# Mutating a minibinder against a HIRAN domain protein

The target is a HIRAN domain-containing protein from Finegoldia magna, and the sequence used here may cover just one domain of it. The binding site spans several strands, a neighbouring loop that carries a tyrosine, and an acidic stretch of helix.

Target sequence: MGILSDIVGNKKELWEANLFVNLCPLEIEYAFKKSGGKRHNTIDSKYIEVKKEPNNKYDPRAVAIYAYNVKIGYFYQEDRDEYLLLKNLENPYIVISENDYSENKYRAKFRVTYRSKKKVK

The starting design is a helical minibinder of 88 residues: MLSKKELIKERRKKLKEKGWKIFKKLFPEIAKKVTKHQFIDVATVVYMKEKGKGATLEDVLDNISFWIGDKIDPEEYIKVLIKVLEEL

Folding the sequences together gives this model.
């Protein structure tokens, strides 16, 4: 058996998901202002946390998104299961923008790089 | 005499209750590419542009980019959404 090269597929890919922010209007406004208060703002990974909420009485599979230590929203159901399957995550960031056409004044998108890595034996 | 904010709320409700179903019926292949919330958010901006209520083509294109990226050609999607809005 000759593995003449231990080629590891190390392709960086961008994963993204829109956030459900309807339950966190004051918190997302705080994050919007703290990140710059411009039409489109980016929040760096060092200010972001992703937390599972197993004790959430409405949805024990909920995955919450925090920015600047406040909860700004959740992944939608279709996105959270996909997120939890990603491996080798790097450099998450959040884009927050004004949303003049919704009940909430703001909208947010979560982005993260992941890598497909295969090890040869 | 609805304010801009009240008009948005009323239209989003109609899109949620009726528009999504009409959209899936008329354009089933396009509807597979977007979620309900993505449809509502972009269709609302298109509506406000068509009603002359402050939304511009740039606002529409910005919202297409934000919510659905490049999954659908923007000019095609605008035409699709206008048709759905006409059927409400």
């Amino acid at each position: 058996m000759g593995i003449l090269s231990d080629i590891v597929g190390n392709k960086k890919e961008l994963w993204e998901a829109n956030l459900f922010v309807n339950l966190c209007p004051l918190e997302i406004e705080y994050a919007f202002k703290k990140s710059g208060g411009k039409r489109h703002n980016t929040i760096d990974s060092k200010y972001i946390e992703v937390k599972k909420e197993p004790n959430n009485k409405y949805d024990p599979r909920a995955v919450a998104i925090y920015a600047y230590n406040v909860k700004i929203g959740y992944f939608y159901q279709e996105d959270r299961d996909e997120y939890l399957l990603l491996k080798n995550l790097e450099n998450p960031y959040i884009v927050i923008s004004e949303n003049d056409y919704s009940e909430n004044k703001y909208r947010a998108k979560f982005r993260v790089t992941y890598r497909s890595k295969k090890k040869v034996k | 005499m609805l304010s801009k904010k009240e008009l948005i709320k009323e239209r989003r409700k109609k899109l949620k209750e009726k528009g999504w179903k009409i959209f899936k019926k008329l354009f089933p292949e396009i509807a597979k590419k977007v979620t309900k919330h993505q449809f509502i958010d972009v269709a609302t901006v298109v509506y406000m542009k068509e009603k002359g209520k402050g939304a511009t083509l740039e606002d529409v294109l910005d919202n297409i980019s934000f919510w659905i990226g490049d999954k659908i050609d923007p000019e095609e999607y605008i035409k699709v959404l206008i048709k759905v809005l006409e059927e409400l």

All structures and binding effects described here come from computational prediction, and none has been measured. Each mutant is built from and compared with the parent, meaning the best design so far.

## Trp67His

Can histidine stand in for Trp67, on binder helix 4, which rests against the target's Asn18 and Arg107? The mutation is predicted to be deleterious, and the parent stays. The mutant cannot be placed reliably on the target, so it is only a guess that the smaller, more polar ring covers this patch less well.

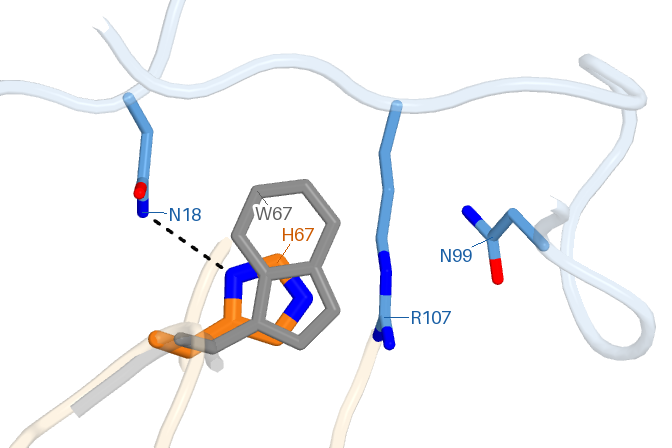
Trp67His is shown with the old side chain in gray, the new one in orange, and target residues Asn18, Asn99 and Arg107 in blue. The close-ups each come from a single predicted structure, whose polar contacts are dashed; only those that persist from model to model count as bonds in the text.

## Ala55Val

Ala55 sits in a binder loop against the target's Tyr101. What happens when it grows into valine? The mutant ranks worse. Val55 still meets Tyr101, but that tyrosine loses its packing with binder Met48 and its hydrogen bond with binder Asp59. The branched side chain probably nudges the ring away from those partners.

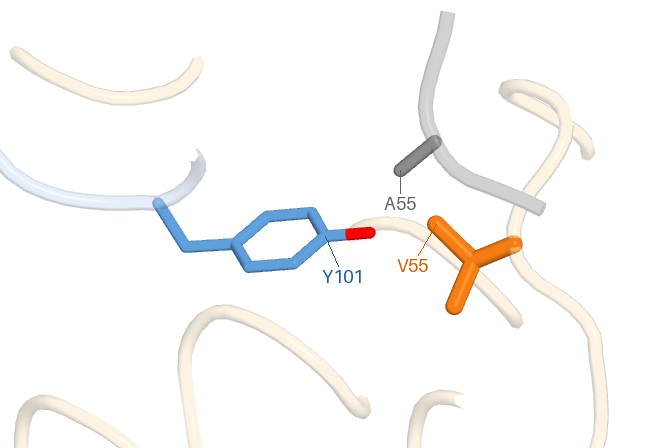
Ala55Val is shown beside target Tyr101.

## Phe66Trp

On binder helix 4, Phe66 lies across the target's Arg107, Ala108 and Lys109, and its backbone hydrogen bonds to Lys109. How does tryptophan fare here? It is predicted to improve binding, and this mutant becomes the parent.

Trp66 keeps those contacts, reaches target Val95 and Ser97, and hydrogen bonds to Asn18. The larger ring likely helps by covering more of the strands. Elsewhere, the backbone of binder Ala55 gains a hydrogen bond to target Tyr101, while binder Arg12 lets go of target Tyr101 and Ser102, and binder Asp62 loses its salt bridge to target Arg39.

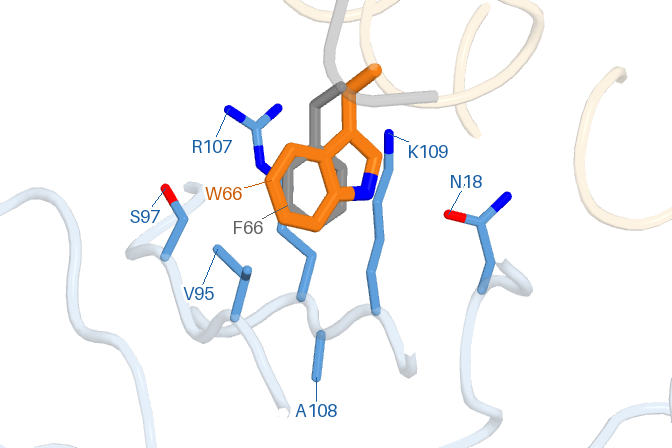
Phe66Trp is shown among target residues Asn18, Val95, Ser97, Arg107, Ala108 and Lys109.

## His37Leu

What if leucine replaces His37, which leans on the target's Asn18 and Tyr76 from binder helix 3? The predicted effect is strongly negative. Leu37 only grazes Tyr76, and the hydrogen bond from binder Ala55 to target Tyr101 disappears. A flat, polar ring may suit this partly polar surface better than a branched hydrocarbon does.

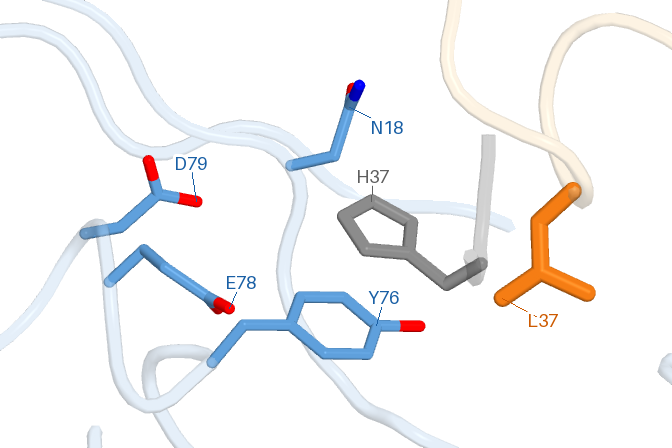
His37Leu appears with target residues Asn18, Tyr76, Glu78 and Asp79.

## Thr44Val

Thr44, on binder helix 3, just brushes the target's Tyr101. Does it matter if valine replaces it, trading a hydroxyl for a methyl? The mutation is predicted to be beneficial and is carried forward.

Val44 touches the tyrosine just as lightly, while binder Arg12 regains its hydrogen bond to the Tyr101 backbone. The direct contact explains little, though a nonpolar group of the same shape may sit more comfortably beside the ring.

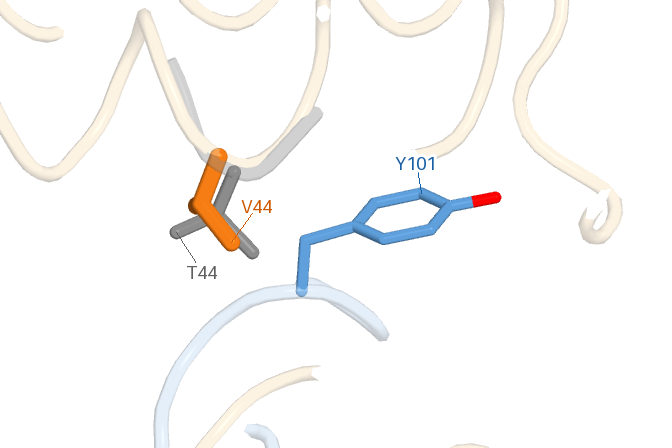
Thr44Val is drawn next to target Tyr101.

## Lys36Arg

Lys36, also on binder helix 3, has no lasting contact with the target. Would arginine change anything? The swap is predicted to be neutral, so the parent keeps lysine. Arg36 finds no stable partner either, as might be expected when one positive side chain replaces another outside the interface.

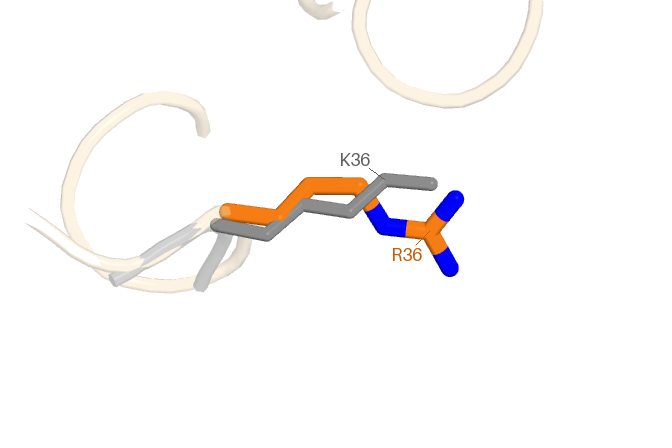
Lys36Arg is shown with no target residue near enough to draw.

## Thr35Ser and Trp67Tyr

In the binder, loop residue Thr35 contacts target Glu78, and Trp67 covers target Asn18 and Arg107. What comes of shrinking them to serine and tyrosine, respectively? The double mutant ranks better and becomes the parent.

Ser35 hardly reaches Glu78, whereas Tyr67 keeps both of the tryptophan's partners. Tyrosine plausibly offers enough aromatic surface for their flat amide and guanidinium groups. No new contact explains the gain, however, and neither mutation can be credited alone.

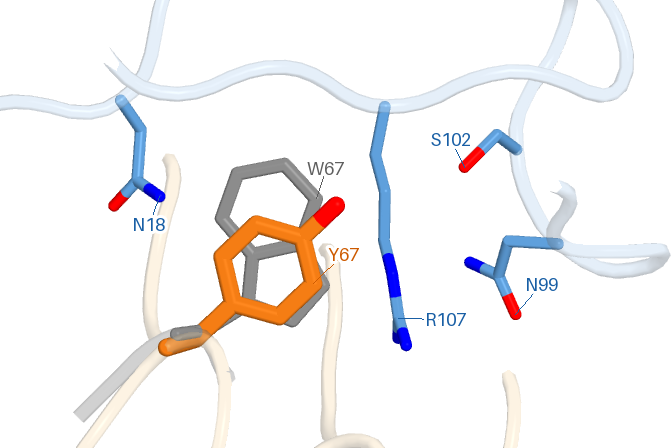
Trp67Tyr is shown with target residues Asn18, Asn99, Ser102 and Arg107.

## Arg12Tyr and Tyr67Leu

Arg12, on binder helix 1, hydrogen bonds to the backbone of target Tyr101 and lies against Glu103, while binder Tyr67 covers target Asn18 and Arg107. Can tyrosine at 12 and leucine at 67 do these jobs? Together they are predicted to impair binding severely.

Tyr12 hydrogen bonds to target Ser102 and touches both it and Glu103. Leu67 makes a backbone hydrogen bond to Asn18 but loses the ring's packing. The new bonds apparently cannot repay the losses, although either mutation could be responsible.

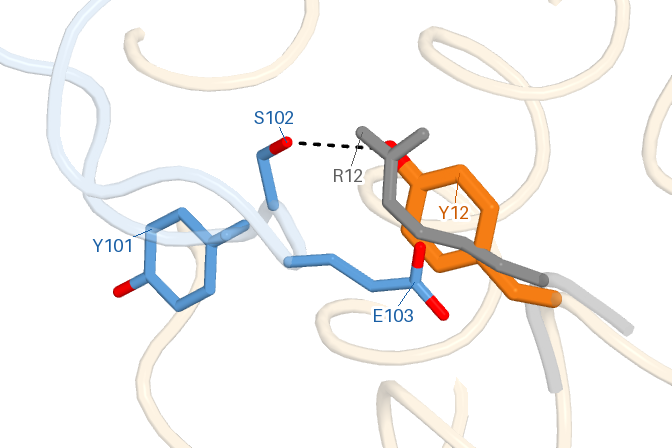
Arg12Tyr appears beside target residues Tyr101, Ser102 and Glu103.

## Lys9Tyr

What does tyrosine do in place of Lys9, a residue on binder helix 1 with no consistent target partner? This mutant ranks far worse. Tyr9 has no such partner either, yet binder Lys4, Ile8 and Arg12 all lose their contacts with target Tyr101. The effect seems indirect, perhaps a shift in how helix 1 sits.

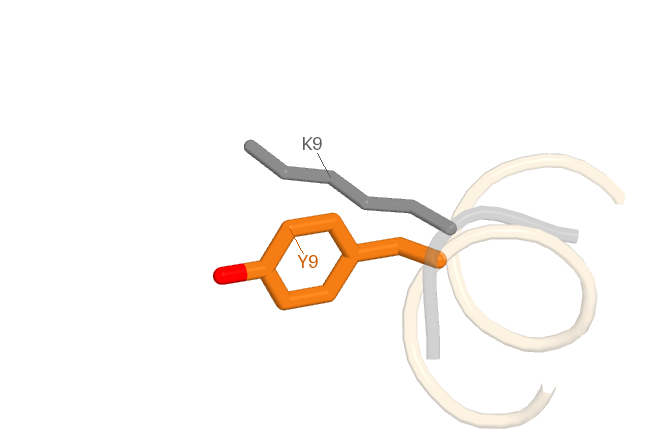
Lys9Tyr is shown with the old binder laid onto the new pose and no target residue close enough to draw.

## Arg12Leu and Tyr67Leu

Binder Arg12 holds the target's Tyr101 backbone and Glu103, and binder Tyr67 meets its Asn18 and Arg107. What if both become leucine? The pair is predicted to be strongly deleterious. No trustworthy arrangement of the complex emerges, so new contacts cannot be read. Both mutants carrying Tyr67Leu fare badly, which suggests a need for the ring, but both also remove Arg12.

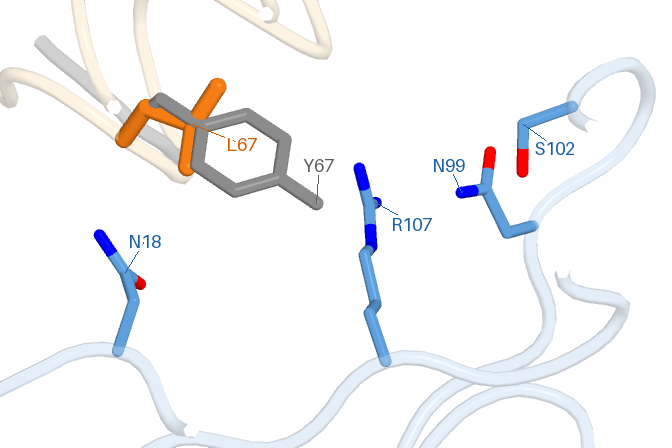
Tyr67Leu is drawn with target residues Asn18, Asn99, Ser102 and Arg107.

## Arg12Ser and Ala55Gln

Binder residues Arg12 and Ala55 both hydrogen bond to target Tyr101, with Ala55 also packing against it and Arg12 against target Glu103. How do serine at 12 and glutamine at 55 compare? Their predicted effect is large and negative.

Ser12 has no steady partner, and Gln55 touches Tyr101 without the hydrogen bond. Binder Lys4 and Met48 leave Tyr101, binder Asn63 trades its hydrogen bond to target Asn99 for contact with Tyr101, and binder Lys5 and Lys9 meet Glu103. The target loop appears to be reseated, possibly because serine is too short, glutamine too bulky, or both.

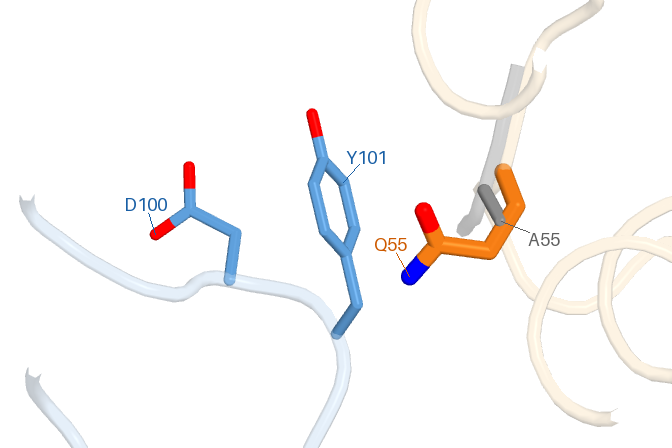
Ala55Gln is shown near target Asp100 and Tyr101.

## Lys4Leu and Arg12Ile

On binder helix 1, Lys4 lies against target Tyr101, while Arg12 bonds to that residue's backbone and touches Glu103. Can leucine at 4 and isoleucine at 12 take over? The mutant ranks worse. Leu4 loses steady contact, and Ile12 keeps only Glu103, although binder Ile8 now reaches target Ser102. Isoleucine's side chain cannot donate a hydrogen bond, and removing positive charge near an acidic loop may also cost something.

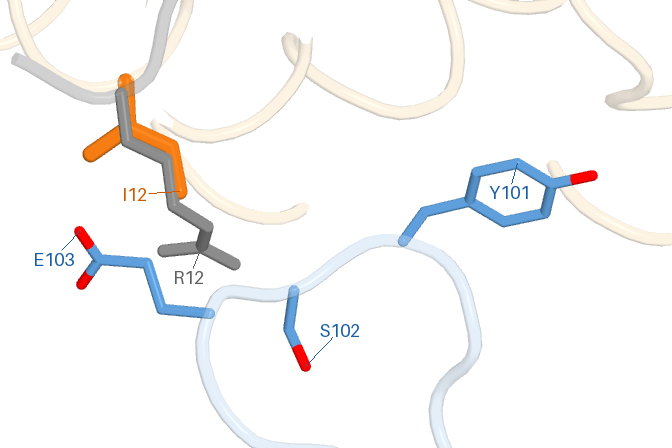
Arg12Ile appears with target residues Tyr101, Ser102 and Glu103.

## Gln38Glu and Gly54Glu

Gln38 on binder helix 3 skims target Asn18, and Gly54 in a binder loop skims target Tyr101. What follows when both become glutamate? Binding is predicted to be greatly impaired.

Glu38 has no lasting contact, Glu54 remains at the tyrosine's edge, and neighbouring Ala55 loses its hydrogen bond to Tyr101. Glycine may permit a loop shape that supports this bond, and the added negative charge may be unwelcome near the target's acidic residues. These possibilities cannot be separated here.

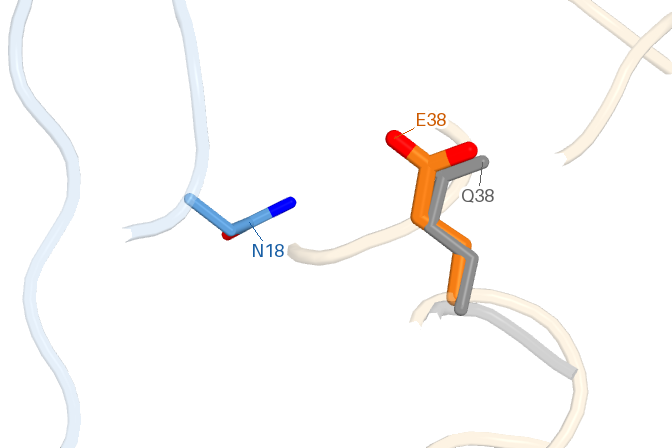
Gln38Glu is drawn beside target Asn18.

## Val44His

Binder Val44 makes only glancing contact with target Tyr101. What does the larger histidine bring? It is predicted to be deleterious. His44 packs against Tyr101 and hydrogen bonds to its backbone, but the tyrosine loses its contact with binder Lys4 and its hydrogen bond with binder Ala55. As with Ala55Val, extra bulk seems to displace existing partners.

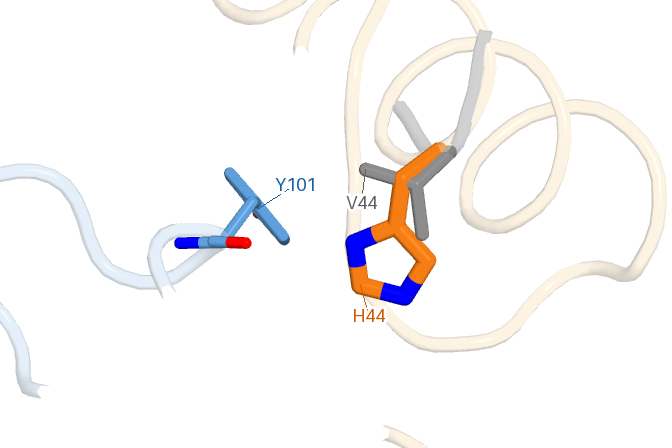
Val44His is shown next to target Tyr101.

## Ile8Val

Ile8 rests on target Tyr101 from binder helix 1. Does trimming one carbon to give valine make a difference? The predicted effect is negative. Val8 still touches Tyr101, and binder Lys4 even gains a hydrogen bond to it, so the contacts do not explain the result. A looser fit is one possibility.

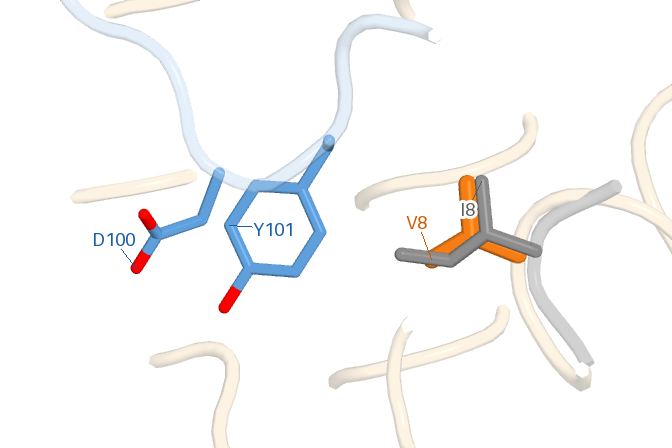
Ile8Val appears near target Asp100 and Tyr101.

## His37Met and Asp59Tyr

Binder His37 sits against target Tyr76, while Asp59 on binder helix 4 both touches and hydrogen bonds to target Tyr101. How does the design respond to methionine at 37 and tyrosine at 59? It ranks far worse, and its position on the target is too uncertain to assign contacts. Losing the histidine ring or crowding Tyr101 could each contribute.

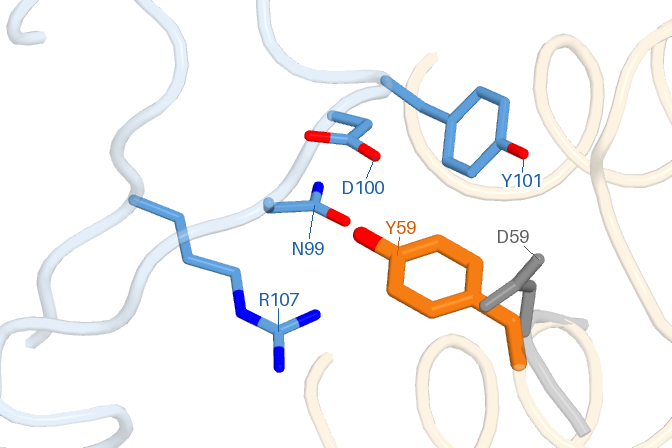
Asp59Tyr is shown with the mutant laid onto the parent's pose, alongside target residues Asn99, Asp100, Tyr101 and Arg107.

## The final design

The best design carries Thr35Ser, Thr44Val, Phe66Trp and Trp67Tyr. It ranks far better than the starting design, and its interface is predicted with confidence.

Final sequence: MLSKKELIKERRKKLKEKGWKIFKKLFPEIAKKVSKHQFIDVAVVVYMKEKGKGATLEDVLDNISWYIGDKIDPEEYIKVLIKVLEEL

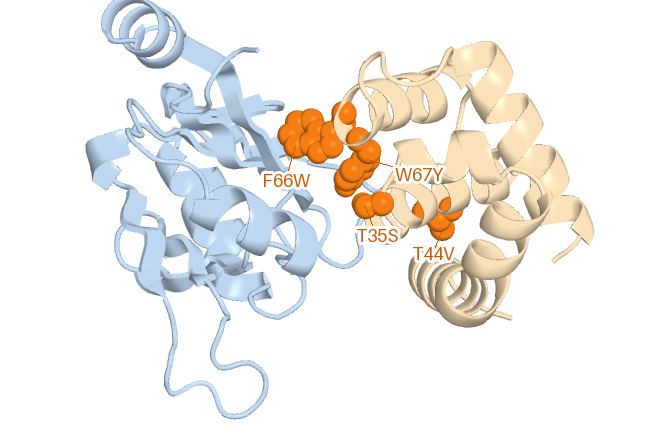
The whole final complex is shown with the target in pale blue, the binder in pale orange, and side chains that differ from the start as orange spheres.

## What this target wants from a binder

The predictions favor a snug enclosure for target Tyr101, built from binder Lys4, Ile8, Val45, Met48, Ala55 and Asp59, with hydrogen bonds from Arg12, Asp59 and the Ala55 backbone. They prefer isoleucine at 8, a compact nonpolar valine at 44 and a small alanine at 55. Every mutant lacking Arg12 ranks lower, though each carries a second mutation.

Over the target's strands, the predictions favor broad aromatic side chains: binder Trp66 across Val95, Ser97 and Arg107 to Lys109, and binder Tyr67 against Asn18 and Arg107. Polar binder residues complete the patch, with Asp62 forming a salt bridge to target Arg107 and Asn63 hydrogen bonding to target Asn99 and Arg107. Binder His37 is the preferred partner for target Tyr76.

The changes to avoid, by these predictions, are extra bulk around target Tyr101, aliphatic replacements for the rings at binder positions 37 and probably 67, and paired glutamates at 38 and 54. Even a binder position with no steady target contact, such as Lys9, may not be free to change.